An alanine on one of the target's helices has only a methyl group to offer, yet several binder side chains gather around it. The target is a bacterial acylphosphatase, and the binder is a nanobody.

Target sequence: MSSPKSHTSLLLRISGRVQGVGFRYTMRTIANQTGITGWVRNLPDGAVEALIQGDDAALAAMKAWCREGPAFARVDQVQETLRTGEAAHESFAIRG

Starting nanobody: EVQLVESGGGLVQAGGSLRLSCVASGILSLSPAMAWYRQPPGNERDWVATILRSRTEYADSVKGRFTVSRDNAKNTLYLQMNSLEPEDTATYYCWDIILRIWGQGTLVTVSS

Co-folded model of the target and the binder:
Amino acid sequence: MSSPKSHTSLLLRISGRVQGVGFRYTMRTIANQTGITGWVRNLPDGAVEALIQGDDAALAAMKAWCREGPAFARVDQVQETLRTGEAAHESFAIRG
Amino acid sequence: EVQLVESGGGLVQAGGSLRLSCVASGILSLSPAMAWYRQPPGNERDWVATILRSRTEYADSVKGRFTVSRDNAKNTLYLQMNSLEPEDTATYYCWDIILRIWGQGTLVTVSS
Repeated sequence: MSSPKSHTSLLLRISGRVQGVGFRYTMRTIANQTGITGWVRNLPDGAVEALIQGDDAALAAMKAWCREGPAFARVDQVQETLRTGEAAHESFAIRG
Repeated sequence: EVQLVESGGGLVQAGGSLRLSCVASGILSLSPAMAWYRQPPGNERDWVATILRSRTEYADSVKGRFTVSRDNAKNTLYLQMNSLEPEDTATYYCWDIILRIWGQGTLVTVSS
């Protein structure tokens, strides 16, 4: 049996009270569980930015989680942008 | 051995409804991240819907007509399909996102 055969890259910008609440670390846990690769970082303006790569089902699971975030987060908005031509990442990394 | 078994497929007229089930065996609880895919005749498998615990996402082509749900006590994932169209004809598969296993599929045929 083979996994689904799509590769899509999405750039997410997550705004609200989303830094200092374990957002990035919980995202990495979910990414590893679902097979998503890419990276996540804190932005200077208080938002969290992530590049997520995976099949449609996995990306949908991550997006569903990001709308809520971890327990003490308040997620005001999740903006997504399709990224074409993005090189495949081999893991999911926290970048600041 | 963990297995996923779909059921509930069959022949239905356009406008009708079907409820598909996907029962997981060989595990103590259904994975929190599950999905439905479908494979129309002669085509590749297309994503239909995802559930993460209680939160759901749907492909645009099925929004408002299909509803995914879960019953953790029965280790069962459901797909309620309403307002069926001939274009919904496909073999439907459940997919465990975490364990990365497919079910066997159940055929849905929607006649005009």

Every structure and effect described here is a computational prediction, not a measurement. Numbering runs sequentially along each chain and follows no antibody scheme.

That alanine is the target's A57. The binder's Y37, W47 and I97 rest against it, and T50 hydrogen-bonds to its backbone. Further along the helix, CDR2 covers the target's A60, A61, A64 and W65 and pairs with its charged R67 and E68. The binder's W95 and W102 hold the target's N-terminal tail. Each trial modifies the working design, which is the best so far and initially the starting nanobody.

## Trial 1: Smaller side chains in two loops

The binder takes T50→S, R55→P, I97→V and R100→S, and predicted affinity is far lower. In the working design, R55 forms a salt bridge with the target's E68, and I97 lies against the target's T34 and A57. Proline cannot supply that charge, and valine has less reach than isoleucine. Either could matter, but the variant cannot be placed reliably on the target, and the four changes cannot be separated.

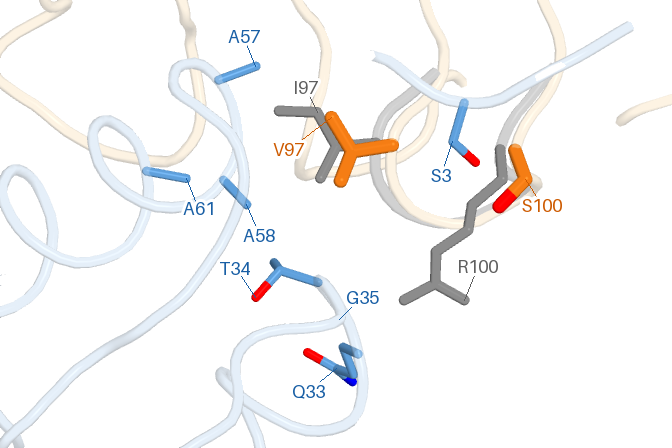
I97→V and R100→S are overlaid on the earlier pose near target Q33, T34 and A57, with old side chains gray, new ones orange and target residues blue. The close-ups each come from a single predicted structure, whose polar contacts are dashed; the text goes by what most predictions agree on, which may be fewer bonds.

## Trial 2: Tyrosines in CDR2

Combining T50→Y, L52→V, R53→Y and I101→T gives much lower predicted affinity. The binder's T50 sits close against the target's A57, A60 and A61, while L52 touches the target's A61 and W65. R53 and I101 have no lasting contact. No dependable complex emerges, so crowding of the helix by a tyrosine ring at position 50 is only a plausible explanation.

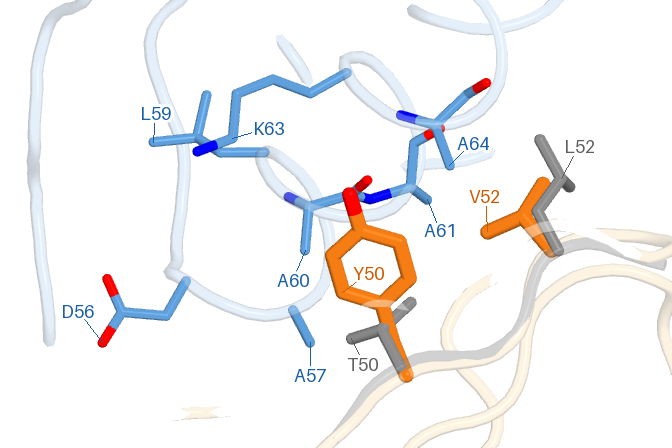
L52→V and T50→Y are superimposed on the earlier pose beside target A57, A60 and A61.

## Trial 3: Valine at position 35

With A35→V alone, predicted affinity is far lower. This CDR1 alanine only grazes the target's A57, and the valine variant has no well-defined binding position. Two extra methyl groups probably do not fit, either against the target or among neighboring binder residues. A residue can make little contact and still have a strict size limit.

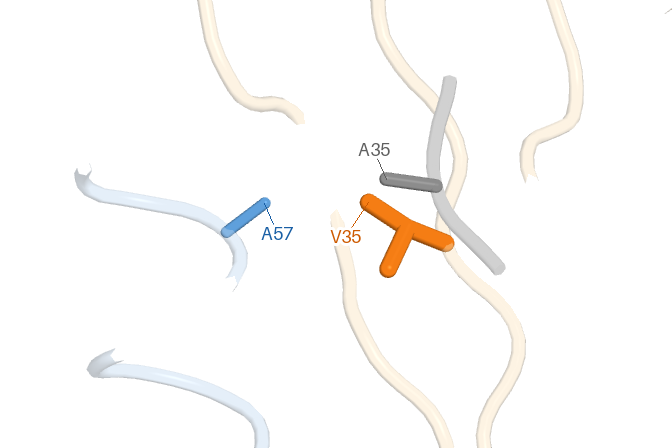
A35→V is shown beside target A57.

## Trial 4: Polar groups along the interface

The changes are T56→Q, E57→S, I97→Q and I98→S, and predicted affinity comes out lower. New hydrogen bonds do appear: binder S57 to the backbone of target A60, binder Q97 to target D55 and the T34 backbone, and binder S98 to the backbone of target Q33. Q56 makes no stable contact.

However, position 57 gives up its salt bridge with the target's R67, and the binder's L52 trades the target's W65 for I30. Polar groups must shed water to enter an interface, so the new bonds may not repay that cost and the loss of nonpolar surface.

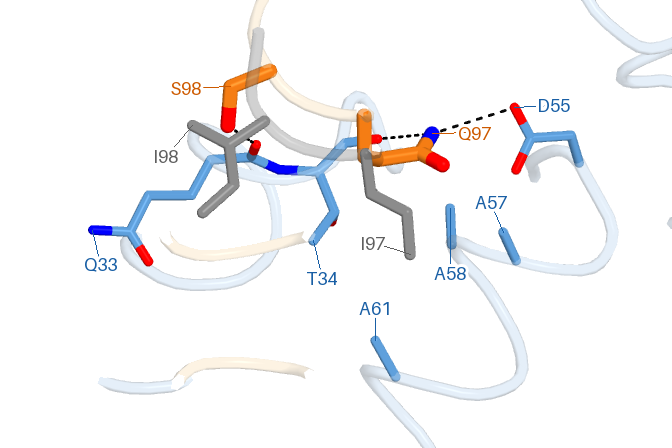
I97→Q and I98→S are shown with target Q33, T34, D55 and A57.

## Trial 5: Rearranging charge in CDR2

L52→E, R53→L, E57→Q and I101→P together leave predicted affinity much lower. Of the original residues, only L52 and E57 touch the target steadily. Glutamate at 52 would bring a charge against the target's nonpolar A61 and W65, and glutamine at 57 cannot form a salt bridge with the target's R67. Both suspicions rest on the old contacts, because the variant's placement is uncertain.

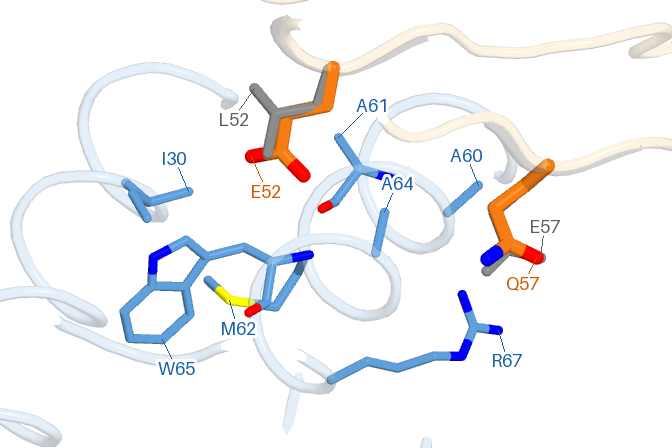
L52→E and E57→Q are overlaid on the earlier pose near target A61, W65 and R67.

## Trial 6: Changes in all three loops

This variant carries A35→V, L52→I, I97→S and I98→Y. Predicted affinity is far lower, and no trustworthy complex is available. Trial 3 shows that A35→V can cause such a loss by itself. Serine at 97 would also remove nonpolar surface from the target's T34 and A57, but this trial says little about the changes that accompany the valine.

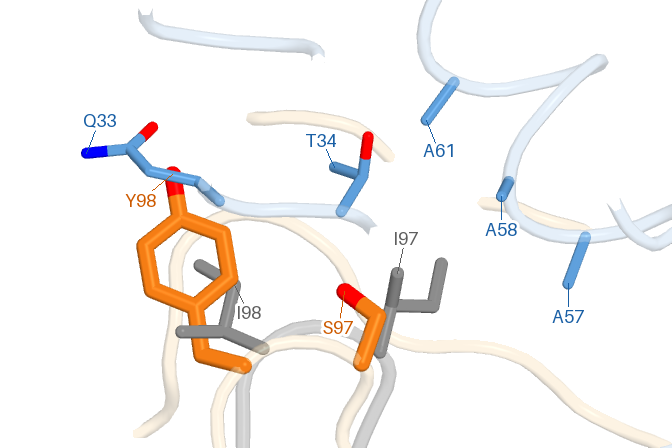
I97→S and I98→Y are placed on the earlier pose beside target Q33, T34 and A57.

## Trial 7: Phenylalanine at 52, with three other changes

The binder receives L28→I, L52→F, R53→N and L99→K. Predicted affinity is far higher, and all four changes enter the working design.

Like the leucine before it, F52 lies against the target's A61 and W65, but the larger ring also reaches the target's I30. A flat, nonpolar side chain is well suited to covering this hydrophobic patch. Positions 28, 53 and 99 have no persistent target contact before or after, while the binder's unchanged R100 gains a hydrogen bond to the backbone of target T34. F52 is the likeliest contributor, although it is not tested alone.

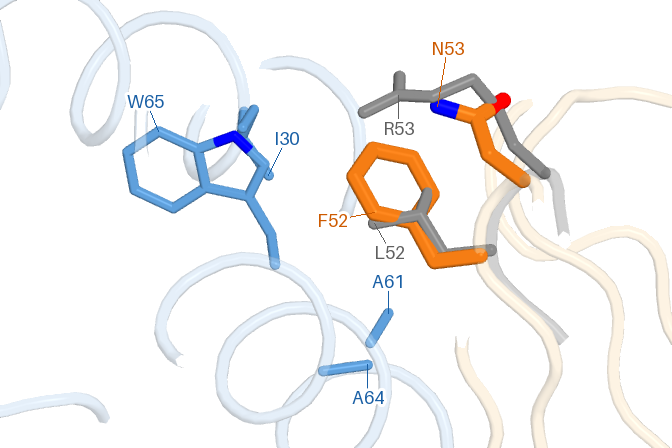
L52→F and R53→N are shown with target I30, A61, A64 and W65.

## Trial 8: Isoleucine at position 57

E57→I lowers predicted affinity. The binder's glutamate rests on the target's A60 and A64 and pairs with its R67. Isoleucine keeps the alanine contacts and adds the target's K63, but forfeits the salt bridge. The cost could come from the missing charge or from isoleucine's shape, which branches right beside the backbone.

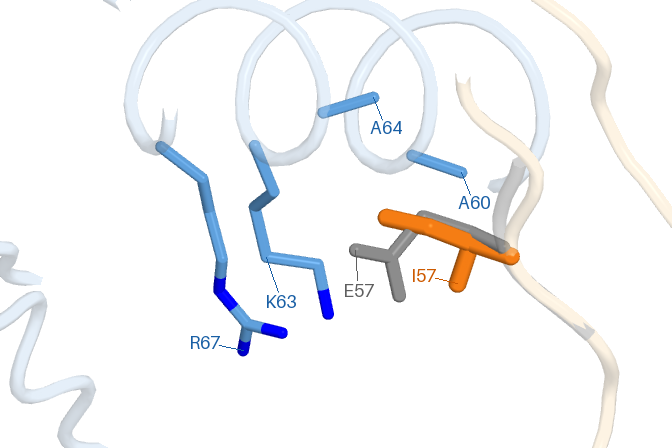
E57→I is shown among target A60, K63, A64 and R67.

## Trial 9: Histidine at position 100

After R100→H in CDR3, predicted affinity is lower. Arginine donates a hydrogen bond to the backbone of the target's T34, whereas histidine makes no sustained contact. The shorter, mostly neutral side chain probably cannot reach this end of the target helix.

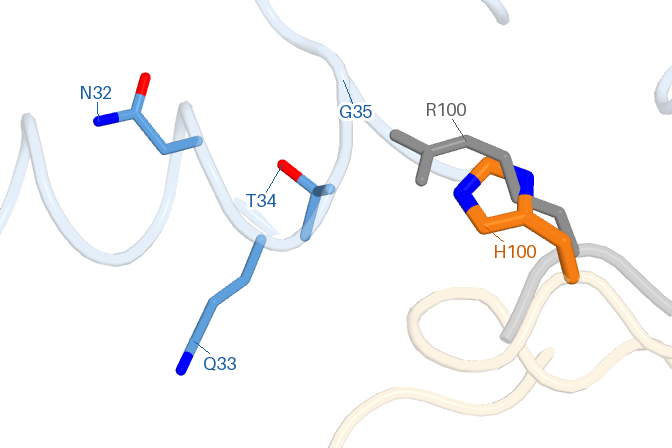
R100→H is shown near target Q33, T34 and G35.

## Trial 10: Asparagine at position 97

The single change I97→N makes predicted affinity much lower. In the working design, I97 nestles against the target's T34, A57 and A58, each of which offers a methyl group. Asparagine is similar in size but polar, and the variant has no reliable bound arrangement. The natural inference is that this spot needs hydrophobic packing.

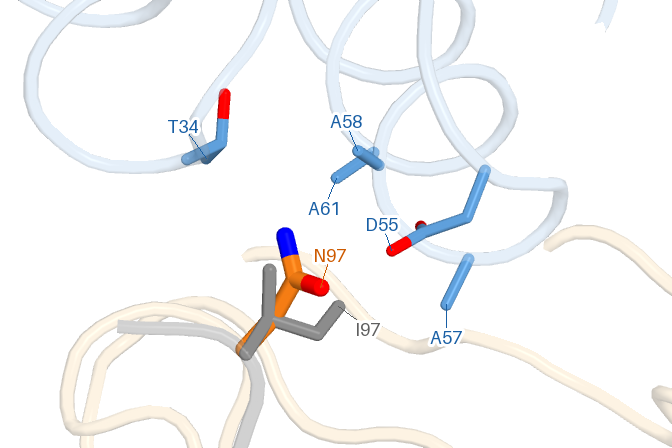
I97→N is shown with target T34, D55, A57 and A58.

## Trial 11: Two reversions and two new residues

P32→F and R100→E accompany the reversions F52→L and N53→R, and predicted affinity is far lower. The variant's contacts cannot be read with confidence. Returning to leucine probably gives up the ring's reach to the target's I30, and glutamate cannot donate arginine's hydrogen bond to the target's T34. The binder's P32 has no regular contact, though replacing it could reshape CDR1.

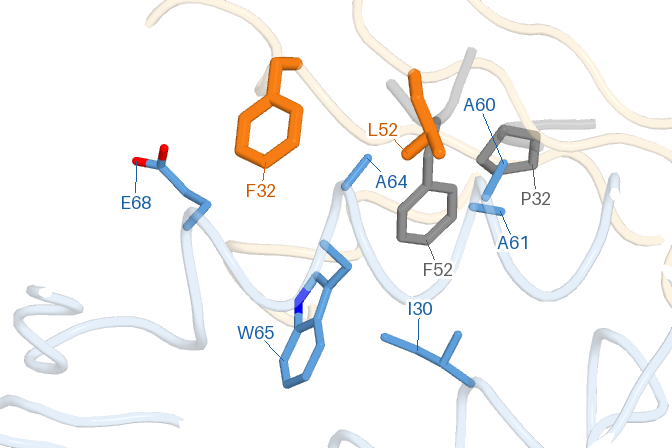
F52→L and P32→F are shown with target I30, A61 and W65.

## Trial 12: Histidine at position 97

With I97→H, predicted affinity is much lower, and the binder finds no convincing position. A rigid, polar ring seems a poor replacement for isoleucine against the target's T34, A57 and A58. Asparagine and histidine differ in size and shape, so their shared polarity is a reasonable suspect.

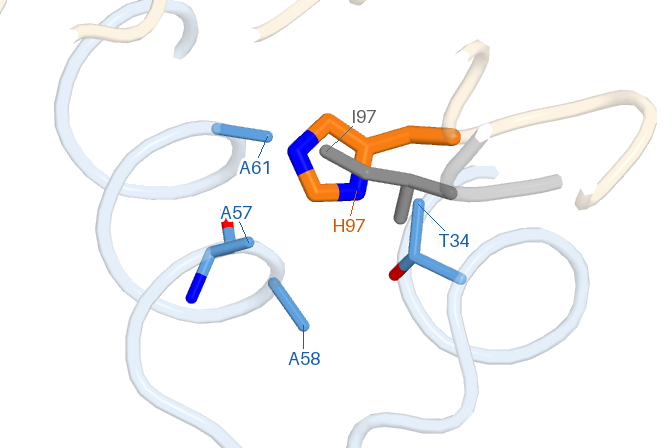
I97→H is shown beside target T34, A57, A58 and A61.

## Trial 13: Leucine at position 57

E57→L leaves predicted affinity essentially unchanged, and the working design keeps glutamate. Leucine touches the target's A60, K63 and A64 and has no salt bridge to R67, just like isoleucine in trial 8. The charge pair is therefore replaceable. The contacts do not explain why the two isomers differ, although leucine, which branches further from the backbone, may settle more easily against the helix.

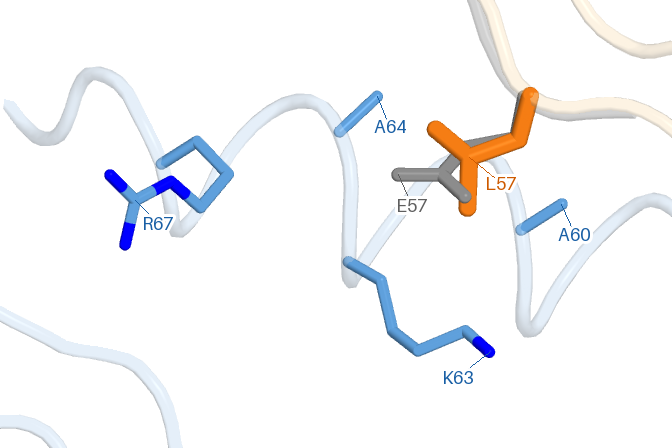
E57→L is shown among target A60, K63, A64 and R67.

## Trial 14: Serine at position 50

T50→S on its own yields higher predicted affinity and joins the working design. Serine keeps threonine's hydrogen bond to the backbone of target A57, along with its packing against A60 and A61. Since the partners are the same, the contacts do not account for the gain. Removing a methyl group may ease a tight approach to the helix.

The same change is part of the large loss in trial 1. A group's outcome is no verdict on each of its members.

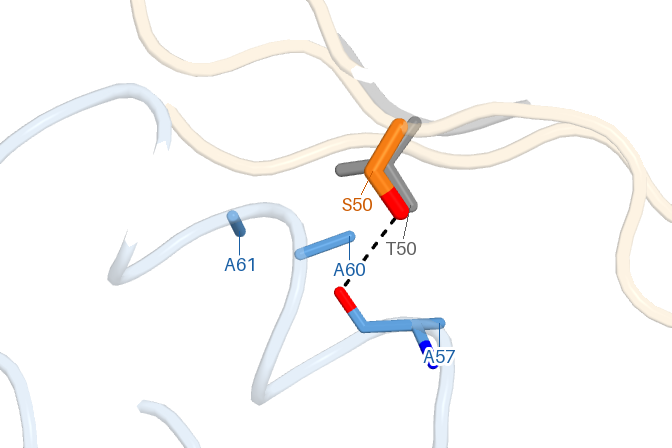
T50→S is shown against target A57, A60 and A61.

## Trial 15: Two larger residues and two smaller

A33→L, E57→Y, I98→A and R100→Q send predicted affinity far lower. In the working design, A33 just brushes the target's T34 and A61, and I98 leans on the target's Q33. R100 now only skims the target around T34, so its earlier hydrogen bond appears dispensable. Leucine and tyrosine may crowd the interface while alanine withdraws packing, but there is no credible complex in which to check this.

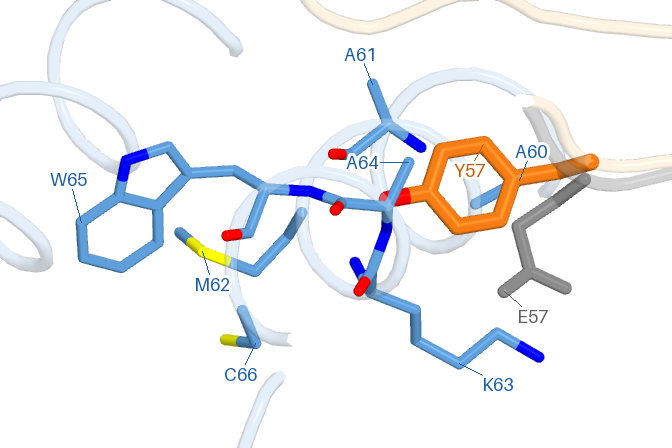
E57→Y is overlaid on the earlier pose near target A60, K63 and A64.

## Trial 16: An acid, two tyrosines and a valine

For F52→D, R55→Y, E57→Y and I97→V, predicted affinity is much lower. Aspartate would put a charge where the binder's ring covers the target's I30, A61 and W65. The tyrosines also remove the charges that pair with the target's E68 and R67. With the binding position unresolved, the loss cannot be assigned to any one change.

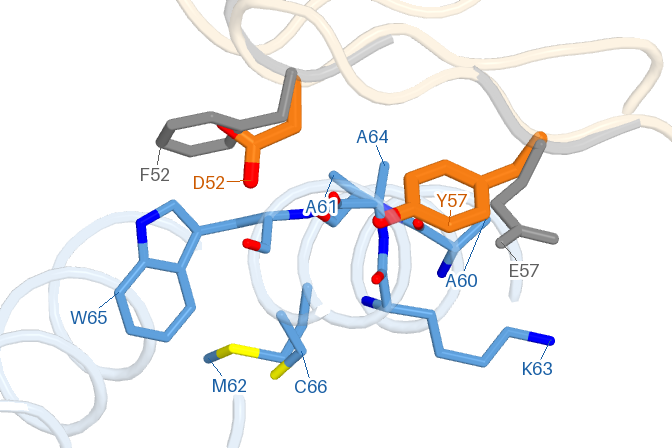
E57→Y and F52→D are superimposed on the earlier pose beside target A60, A61, A64 and W65.

## Trial 17: Nonpolar and aromatic replacements

A33→M, A35→V, E57→Y and R100→L result in far lower predicted affinity, with no secure placement. Both binder alanines lie just within reach of the target, and A35→V is already costly alone in the starting design. Every variant with E57→Y fares poorly, but each carries other suspect changes, so the tyrosine's own effect remains unknown.

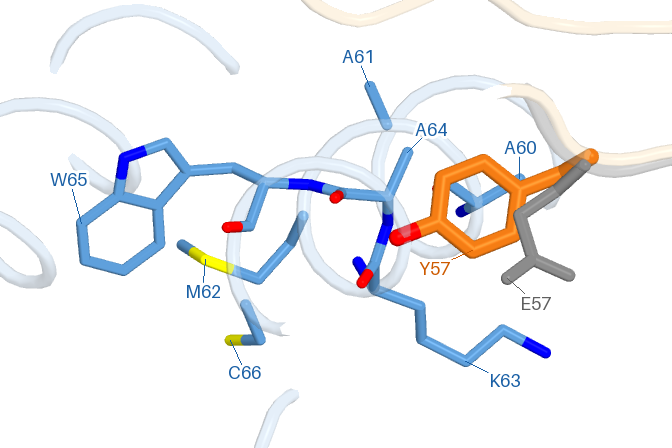
E57→Y is placed on the earlier pose alongside target A60, K63 and A64.

## The resulting design

The best design overall comes from trial 14. It carries L28→I, T50→S, L52→F, R53→N and L99→K, and its predicted affinity is far higher than that of the start.

Final nanobody: EVQLVESGGGLVQAGGSLRLSCVASGIISLSPAMAWYRQPPGNERDWVASIFNSRTEYADSVKGRFTVSRDNAKNTLYLQMNSLEPEDTATYYCWDIIKRIWGQGTLVTVSS

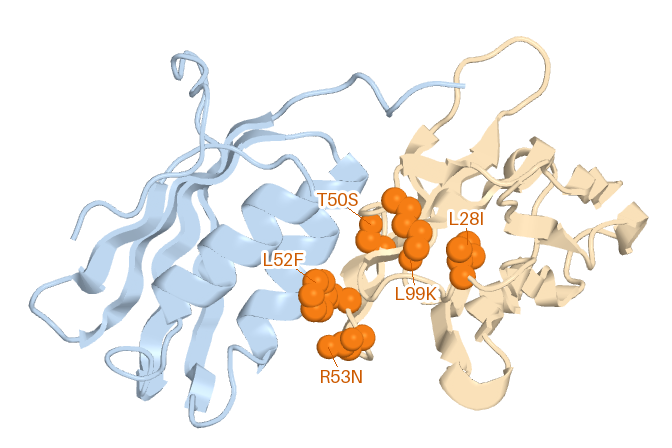
The whole final complex shows the target in pale blue and the binder in pale orange, with side chains that differ from the start as orange spheres.

## What this target wants

The predictions favor a binder that fits closely against the target's alanine-rich helix. Binder position 50 does best with a small hydroxyl side chain bonding to the backbone of target A57, and position 35 prefers alanine to valine. Nonpolar packing flanks this close approach: isoleucine at 97 covers the target's T34, A57 and A58, and phenylalanine at 52, supported only as part of a group, covers its I30, A61 and W65.

At the edges, the favored binder pairs R55 with target E68 and E57 with target R67, although leucine serves about equally well at 57. Arginine is preferred to histidine at 100. The binder's Y37, R45, W47, W95 and W102 hold the target's N-terminal tail and the start of the helix, but alternatives there are untested.

The predictions argue against polar residues at binder position 97, extra bulk at 35 and isoleucine at 57. Less directly, they discourage an acid at 52 or a large residue at 33 or 50. On this surface, they favor keeping snug nonpolar contacts over trading them for additional hydrogen bonds.